# An antibody Fv against region 4 of Lachnospiraceae sigma-70

The binder covered a mostly helical surface of sigma-70 region 4 from Lachnospiraceae, where a nonpolar patch lay beside a stretch rich in charged residues. All structures and effects were computed rather than measured, with each outcome drawn from a comparison of predicted interfaces.

Target sequence: MEAFVEKGNLFLLYSGLLKEKQRQIYEYHILEDMSFTEIGLEMGITRQAAQAVFRKADEKLKFIEENLHLAEKWLSIRRCAEEIQNKARDAEIKALAGEIIHGI

Starting Fv: VH: QVQLVQSGAEVKKPGASVKVSCKASGYTFTDYGMHWVRQAPGQGLEWMGRIGYDPSVTKYAPRLQDRVTMTRDTSTSTVYMELSSLRSEDTAVYYCAREIGLGLSSGDYWGQGTTVTVSS VL: DVVMTQSPLSLPVTLGQPASISCKSSQSLQNRLGFNYLNWFQQRPGQSPRRLIYEASKRDSGVPDRFSGSGSGTDFTLKISRVEAEDVGVYYCMQYKGLRWTFGQGTRLEIK

Co-folded model of the target and the binder:
């Protein structure tokens, strides 16, 4: 699994627990693939400041997942719903499985 | 339920300033940013800028950045947009719109709009 | 500077028939996880804009399932499977990458 995918998934789950600067810098770097130099220019801060904020946000997201395991649990739920969608013959059941997949 | 209630209509002369308020209720005001969008008569939507729930995370449309200021008052759950050096081209309906945090979406709730008329 | 281009700008439709609105971005709106920073809004006459679709394809709560969004990167489409009288209004696409908003010009949907 590529690191940005894992980090992106943690961000999608837990970003509401980050401060706004942490949230914005994490999104820019992980989701929008901006360098810390580019982030610094965009936000009016130094490259080093952007990187420091990113590192603290990254540590916080990892800590939350290590204690709550929501990313792990929702991946398991997604796999189950996808298997139901593939195996079910009833269109309503396939649609319900699809709603689960899109809701996580 | 989320509501954004804006201040009333304003009539201004060229060169004056206007300050439009947007009072939020029904959610945790300090967790969300706010955008301002205007619409000239018969025209489309024009983004003016954004103030974050951390005010240091603020961004203005380049066309307006020299004339627009956005502030917030957490004690009254109110965001303000001030536009200075008004011209007739600034005649528009001005909307506030809540930012949903976090890459997921923006503009889930809008204020009712404030008509600002700039005429001699 | 991202430019958002909608077509058509005027869309007369017979009640009960489908409608399709195109939105093109001058830059990719897709992030590294495949999400698209693209919303669709409806503005009924005399009303504030209402969000219909977020992340290109996800319907907001309370939006009828006859509305659907599709597309990725630079090309996006809003479809209404069966137009109803209450659908009259102007439809806007909007990009929100980098927390900057850019709207398309709007598409006026009318019942003919």
């Amino acid at each position: 699994m590529e690191a940005f995918v894992e980090k992106g998934n943690l961000f999608l789950l837990y970003s509401g627990l980050l401060k706004e600067k942490q949230r914005q810098i994490y999104e820019y770097h992980i989701l929008e693939d901006m360098s810390f130099t580019e982030i610094g220019l965009e936000m009016g801060i130094t490259r080093q400041a952007a990187q420091a904020v990113f590192r603290k946000a990254d540590e916080k997201l990892k800590f939350i997942e290590e204690n709550l395991h929501l990313a792990e649990k929702w991946l398991s739920i997604r796999r189950c719903a996808e298997e139901i969608q593939n195996k079910a013959r009833d269109a309503e059941i396939k649609a319900l499985a699809g709603e689960i997949i899109h809701g996580i | 339920q989320v509501q954004l209630v804006q201040s009333g209509a304003e009539v201004k002369k060229p060169g004056a300033s206007v300050k439009v308020s947007c009072k939020a209720s029904g959610y945790t005001f300090t967790d969300y940013g706010m955008h301002w969008v205007r619409q000239a008569p018969g025209q489309g939507l024009e983004w003016m800028g954004r103030i974050g729930y951390d005010p240091s995370v603020t961004k203005y449309a380049p066309r307006l950045q020299d004339r627009v200021t956005m502030t917030r008052d957490t004690s009254t759950s109110t965001v303000y947009m001030e536009l200075s050096s008004l011209r007739s081209e600034d005649t528009a309906v001005y909307y506030c719109a809540r930012e949903i945090g976090l890459g997921l979406s923006s503009g889930d709730y809008w204020g009712q709009g404030t008509t600002v008329t700039v005429s001699s | 500077d991202v430019v958002m281009t909608q077509s058509p700008l005027s869309l007369p439709v017979t009640l009960g028939q489908p409608a399709s609105i195109s939105c093109k971005s001058s830059q990719s709106l897709q992030n590294r996880l495949g999400f698209n920073y693209l919303n669709w809004f409806q503005q009924r006459p005399g009303q504030s804009p209402r969000r219909l679709i977020y992340e290109a394809s996800k319907r907001d709560s309370g939006v009828p399932d006859r509305f659907s969004g599709s597309g990725s990167g630079t090309d996006f489409t809003l479809k209404i499977s069966r137009v109803e009288a209450e659908d009259v209004g102007v439809y806007y696409c909007m990009q929100y990458k980098g927390l900057r908003w850019t709207f398309g010009q709007g598409t006026r949907l009318e019942i003919k």

Numbering is sequential along each chain, and residues marked heavy or light belong to the binder. At the start, light CDR-L1 covered the nonpolar patch around target Leu12 and Leu31, light CDR-L3 lay against target Gln24 and Glu32, and heavy CDR-H2 gathered around target Glu20.

## The CDR3 loops and the target's central helix

The first mutant changed light glycine 98 to leucine in CDR-L3, where the glycine had only grazed target Tyr28 and Glu32. According to the prediction, the replacement made the binder better at holding the target, and it became the current lead. Light Leu98 rested against target Tyr28 and hydrogen-bonded to it through its own backbone. Target Glu32 also gained a hydrogen bond from light Tyr37 and a salt bridge from light Lys97. The leucine probably supplied a nonpolar surface for the ring while steadying a flexible loop.

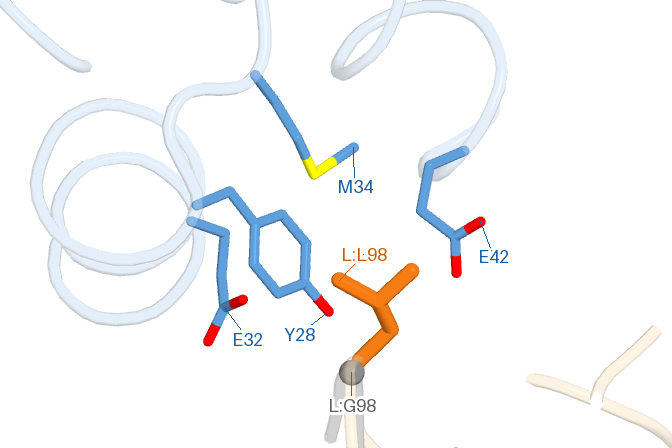
Light glycine 98 to leucine near target Tyr28 and Glu32, with the old side chain gray, the new one orange and target residues blue. Throughout, dashed lines are the polar contacts of just the one model drawn; the text follows the consensus of the predictions, so the two can differ.

Next came light leucine 98 to isoleucine, at the same contact with target Tyr28. The modeled complex suggested looser binding than in the current lead, so leucine stayed. Isoleucine only brushed target Tyr28 and Glu42. Light Leu99 gained backbone hydrogen bonds to those residues, but the new bonds to target Glu32 disappeared, as did a salt bridge from light Arg100 to target Glu42. Branching next to the backbone may have seated the loop differently.

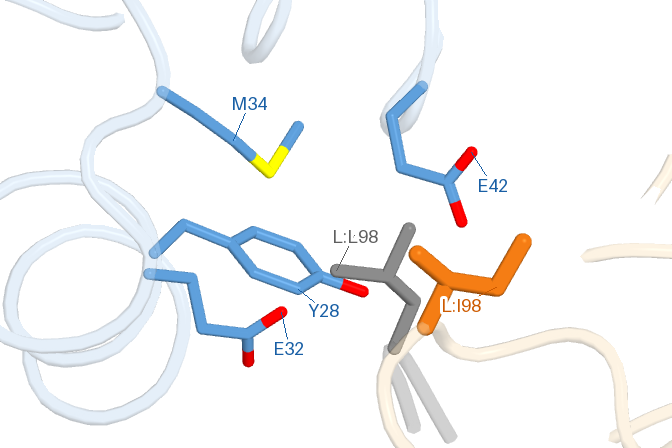
Light leucine 98 to isoleucine near target Tyr28, Glu32 and Glu42.

Heavy glycine 101 to phenylalanine was combined with light leucine 98 to glycine. The backbone of heavy Gly101, in CDR-H3, had hydrogen-bonded to target Arg23, while the leucine had held target Tyr28. Introducing both brought a steep decline in predicted binding, and neither was kept. The complex could not be placed reliably. Losing the leucine probably contributed, and the bulky ring may have added a cost of its own.

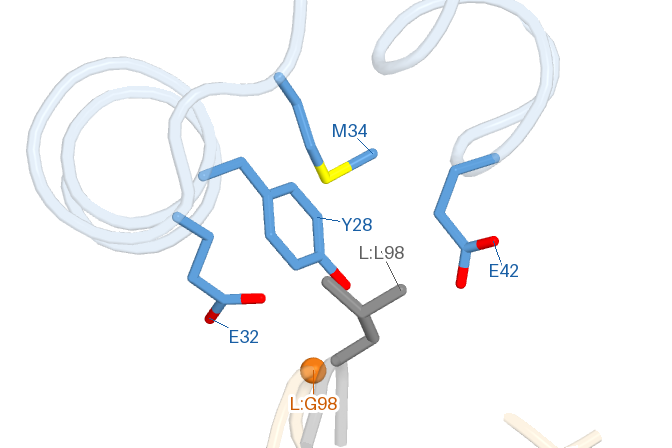
Light leucine 98 to glycine near target Tyr28, Glu32 and Met34.

Light tyrosine 37 to valine altered a CDR-L1 residue that lay against target Glu32 and hydrogen-bonded to both it and target Glu27. This mutant lost much of its predicted affinity and was set aside. Its binding geometry was uncertain, but a short side chain without a hydroxyl presumably could not bridge the glutamates.

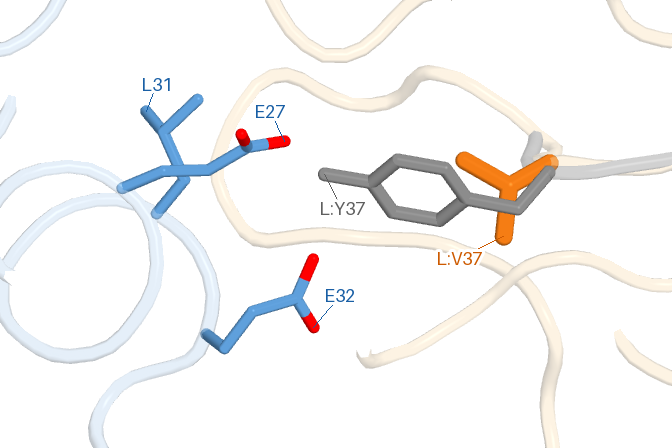
Light tyrosine 37 to valine, overlaid on the earlier pose with target Glu27, Leu31 and Glu32.

Light leucine 98 to tryptophan placed an aromatic side chain at the contact with target Tyr28. The prediction made this binder far worse at holding the target, and leucine remained. No dependable pose emerged. Together with glycine and isoleucine, the result suggested that the site suited leucine's particular size and shape more than nonpolar bulk in general.

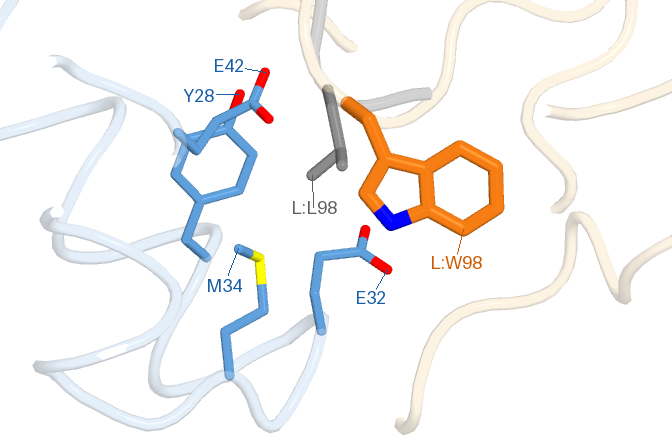
Light leucine 98 to tryptophan near target Tyr28, Met34 and Glu42.

## The heavy loops and light CDR-L1

Heavy aspartate 54 to serine changed a CDR-H2 residue that sat against target Glu20 and hydrogen-bonded to it through its own backbone. Modeling pointed to much looser binding than in the current lead, which was retained. The mutant's contacts could not be read. Since serine could in principle make the same backbone bond, aspartate may have mattered for the shape of the loop or for its charge.

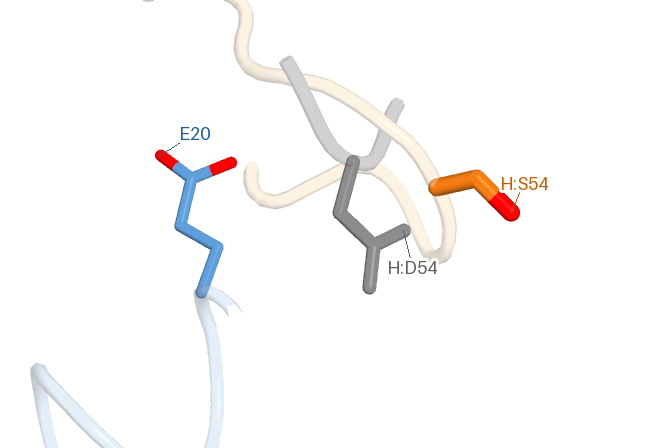
Heavy aspartate 54 to serine, overlaid on the earlier pose with target Glu20.

Heavy leucine 102 to glutamine came with light leucine 33 to lysine. The heavy leucine had skimmed target Ser15, Gly16 and Arg23, while the light one had nestled among target Val5, Gly8, Leu12 and Leu31. Introducing the pair gave a decline in computed binding, and it was dropped. Heavy Gln102 met target Glu27. Light Lys33 hydrogen-bonded to target Asn9 but kept only Leu31 of its former target partners. Placing a charge on the nonpolar patch was a likely cost, although neither replacement was tested alone.

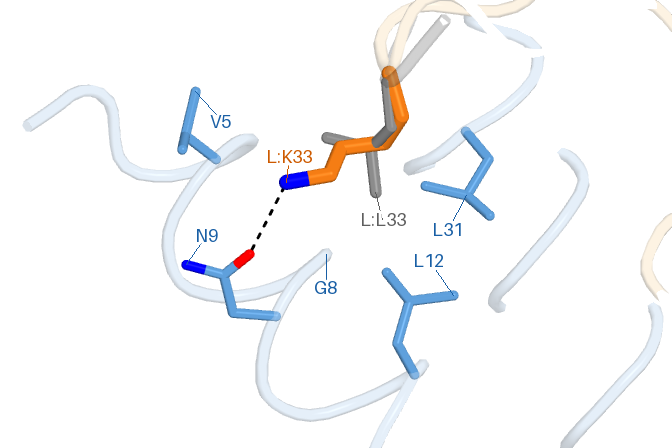
Light leucine 33 to lysine among target Val5, Gly8, Asn9, Leu12 and Leu31.

Heavy leucine 104 to isoleucine altered a CDR-H3 residue in faint contact with target Leu12 and Glu27. The mutant kept about the same predicted affinity and did not displace the current lead. Isoleucine made no consistent contact, while light Tyr37 settled against target Glu27. The position seemed too peripheral for so conservative a replacement to matter.

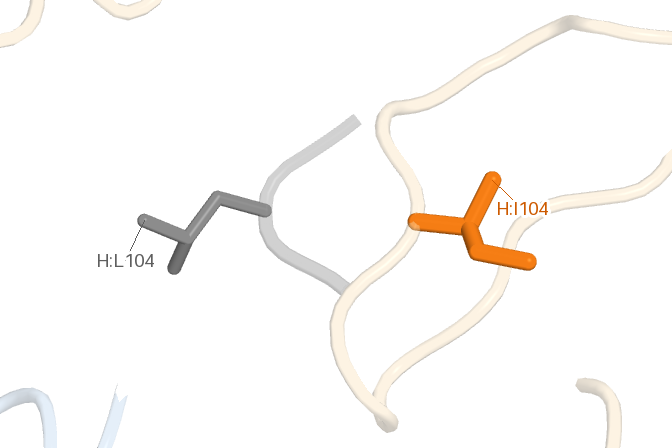
Heavy leucine 104 to isoleucine, with the old binder overlaid on the new pose and no target residue near enough to draw.

Heavy leucine 104 to tyrosine, at that same marginal site, was paired with light arginine 32 to phenylalanine. The arginine had lain against target Phe4, Leu31 and Asp33, forming a salt bridge with the aspartate and hydrogen bonds to the target backbone at Ile30 and Leu31. According to the prediction, the pair held the target far less well, and it was discarded. No trustworthy pose was available. Phenylalanine could not have reproduced the arginine's polar side-chain contacts, but the tyrosine may also have contributed.

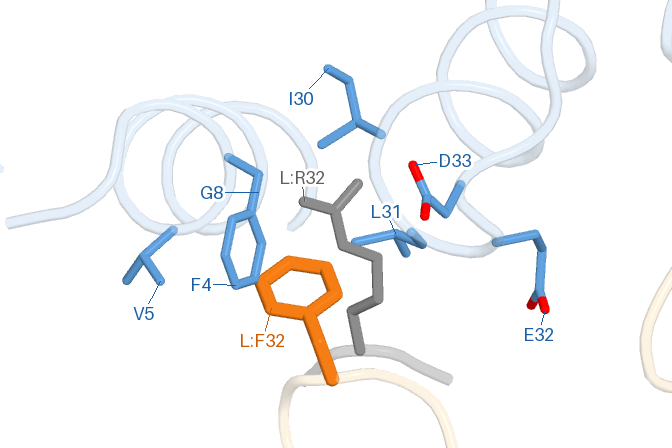
Light arginine 32 to phenylalanine, overlaid on the earlier pose near target Phe4, Ile30, Leu31 and Asp33.

Heavy aspartate 54 to serine returned alongside light asparagine 31 to arginine. The old residues had touched target Glu20 and Leu31, respectively. The model suggested much weaker binding than in the current lead, and neither was adopted. The pose was unresolved. Serine alone had already caused a large predicted loss, so the arginine could be said only to have failed to rescue it.

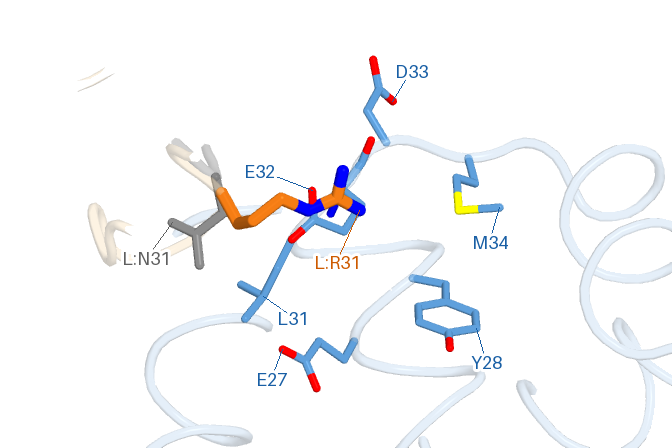
Light asparagine 31 to arginine, overlaid on the earlier pose near target Leu31, Glu32 and Asp33.

Light leucine 33 to phenylalanine was joined by light leucine 99 to isoleucine. The former leucine had covered the nonpolar patch, and the latter, in CDR-L3, had leaned on target Gln24. Together they produced a sharp fall in predicted binding and were not carried forward. Without a reliable structure, crowding by the ring and disturbance of CDR-L3 by the isoleucine both remained possible.

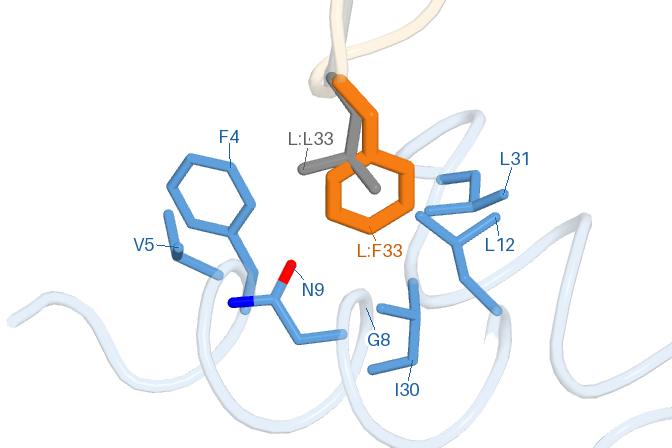
Light leucine 33 to phenylalanine, overlaid on the earlier pose near target Val5, Gly8, Leu12 and Leu31.

Heavy aspartate 54 to tryptophan revisited the contact with target Glu20. This mutant lost a great deal of computed affinity, so aspartate stayed. Its pose was also uncertain. With both a small and a large substitute faring poorly, aspartate's charge or backbone preferences seemed a better explanation than size alone.

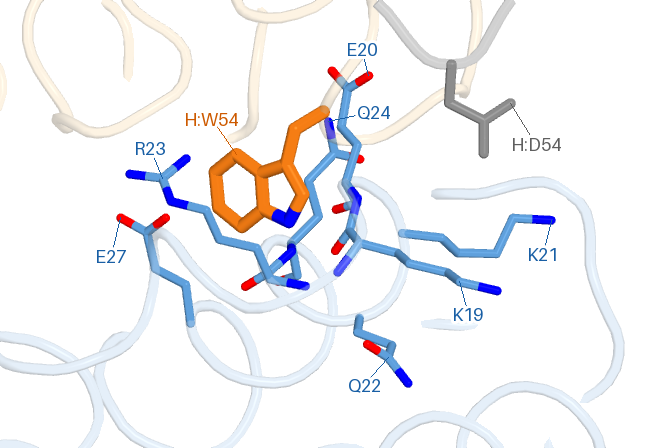
Heavy aspartate 54 to tryptophan, overlaid on the earlier pose near target Glu20, Lys21 and Arg23.

Light phenylalanine 35 to isoleucine exchanged the ring resting on target Leu12 for an aliphatic side chain. The binder was predicted to hold the target better, and it became the current lead. Light Ile35 touched the same leucine, so the contacts did not explain the gain, though the smaller group may have fitted more easily.

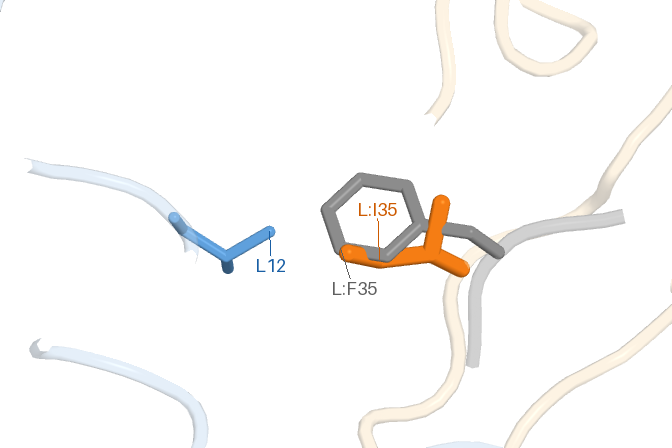
Light phenylalanine 35 to isoleucine beside target Leu12.

## Heavy CDR-H1 and the light loops

Heavy tyrosine 32 to lysine was combined with light leucine 33 to valine. The tyrosine had lain against target Arg23, and the leucine now reached target Phe4 as well as its earlier partners. The modeled complex suggested far looser binding than in the current lead, and the pair was rejected. The binder shifted, heavy Lys32 found no stable partner, and light Val33 retained only target Leu31. Heavy Asp31 lost a backbone hydrogen bond to target Arg23, and heavy Asp54 lost a salt bridge to target Lys21. Valine may have been too short for the patch, and lysine may have been repelled by target Arg23.

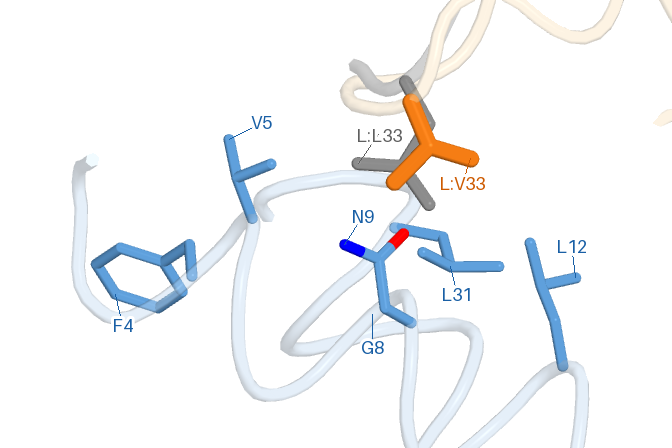
Light leucine 33 to valine with target Phe4, Val5, Gly8, Leu12 and Leu31.

Heavy tyrosine 32 to aspartate was paired with light leucine 99 to histidine, at the contacts with target Arg23 and Gln24, respectively. Introducing both gave an improvement in predicted binding, and both entered the current lead. Light His99 kept target Gln24, added contact with target Tyr28 and hydrogen-bonded to target Glu27, while heavy Asp32 only grazed target Glu20 and Arg23. Heavy Lys59 and the light Leu98 backbone gained hydrogen bonds to target Tyr28. Heavy Val57 reached target Lys21, as heavy Asp54 lost that contact and its backbone bond to target Glu20. Histidine's polar ring plausibly suited this helix, and aspartate may have complemented the nearby arginine, but their contributions could not be separated.

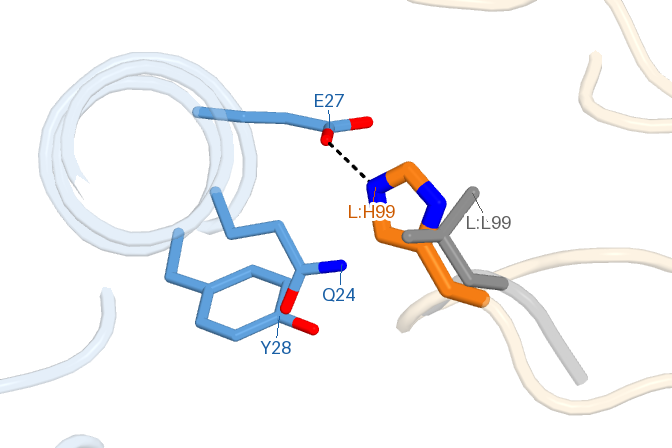
Light leucine 99 to histidine beside target Gln24, Glu27 and Tyr28.

## The whole interface

The best design carried heavy Asp32 with light Ile35, Leu98 and His99. It was predicted to bind far better than the start, and its interface was modeled with confidence.

Final Fv: VH: QVQLVQSGAEVKKPGASVKVSCKASGYTFTDDGMHWVRQAPGQGLEWMGRIGYDPSVTKYAPRLQDRVTMTRDTSTSTVYMELSSLRSEDTAVYYCAREIGLGLSSGDYWGQGTTVTVSS VL: DVVMTQSPLSLPVTLGQPASISCKSSQSLQNRLGINYLNWFQQRPGQSPRRLIYEASKRDSGVPDRFSGSGSGTDFTLKISRVEAEDVGVYYCMQYKLHRWTFGQGTRLEIK

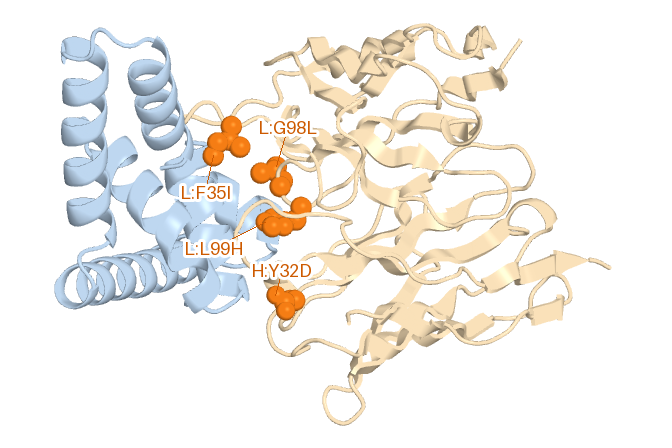
The final complex, with the target pale blue, the binder pale orange and side chains that differ from the start as orange spheres.

On the target's nonpolar patch, the predictions favored aliphatic side chains, light Leu33 and Ile35, with light Arg32 pairing with target Asp33 at the rim. Along the central helix they favored light Tyr37 bridging target Glu27 and Glu32, and light Leu98 against target Tyr28. Polar light His99 and acidic heavy Asp32 were favored as a pair. Basic residues met the target's glutamates: heavy Arg50 at Glu20, light Lys97 at Glu32, and heavy Lys59 and light Arg100 at Glu42.

The predictions argued against glycine, isoleucine or tryptophan at light 98, valine at light 37, and serine or tryptophan at heavy 54, even though that aspartate's contacts faded in the final design. On the weaker evidence of paired replacements, they also discouraged charging or resizing light Leu33, removing light Arg32, adding bulk at heavy 101, and placing a positive charge at heavy 32.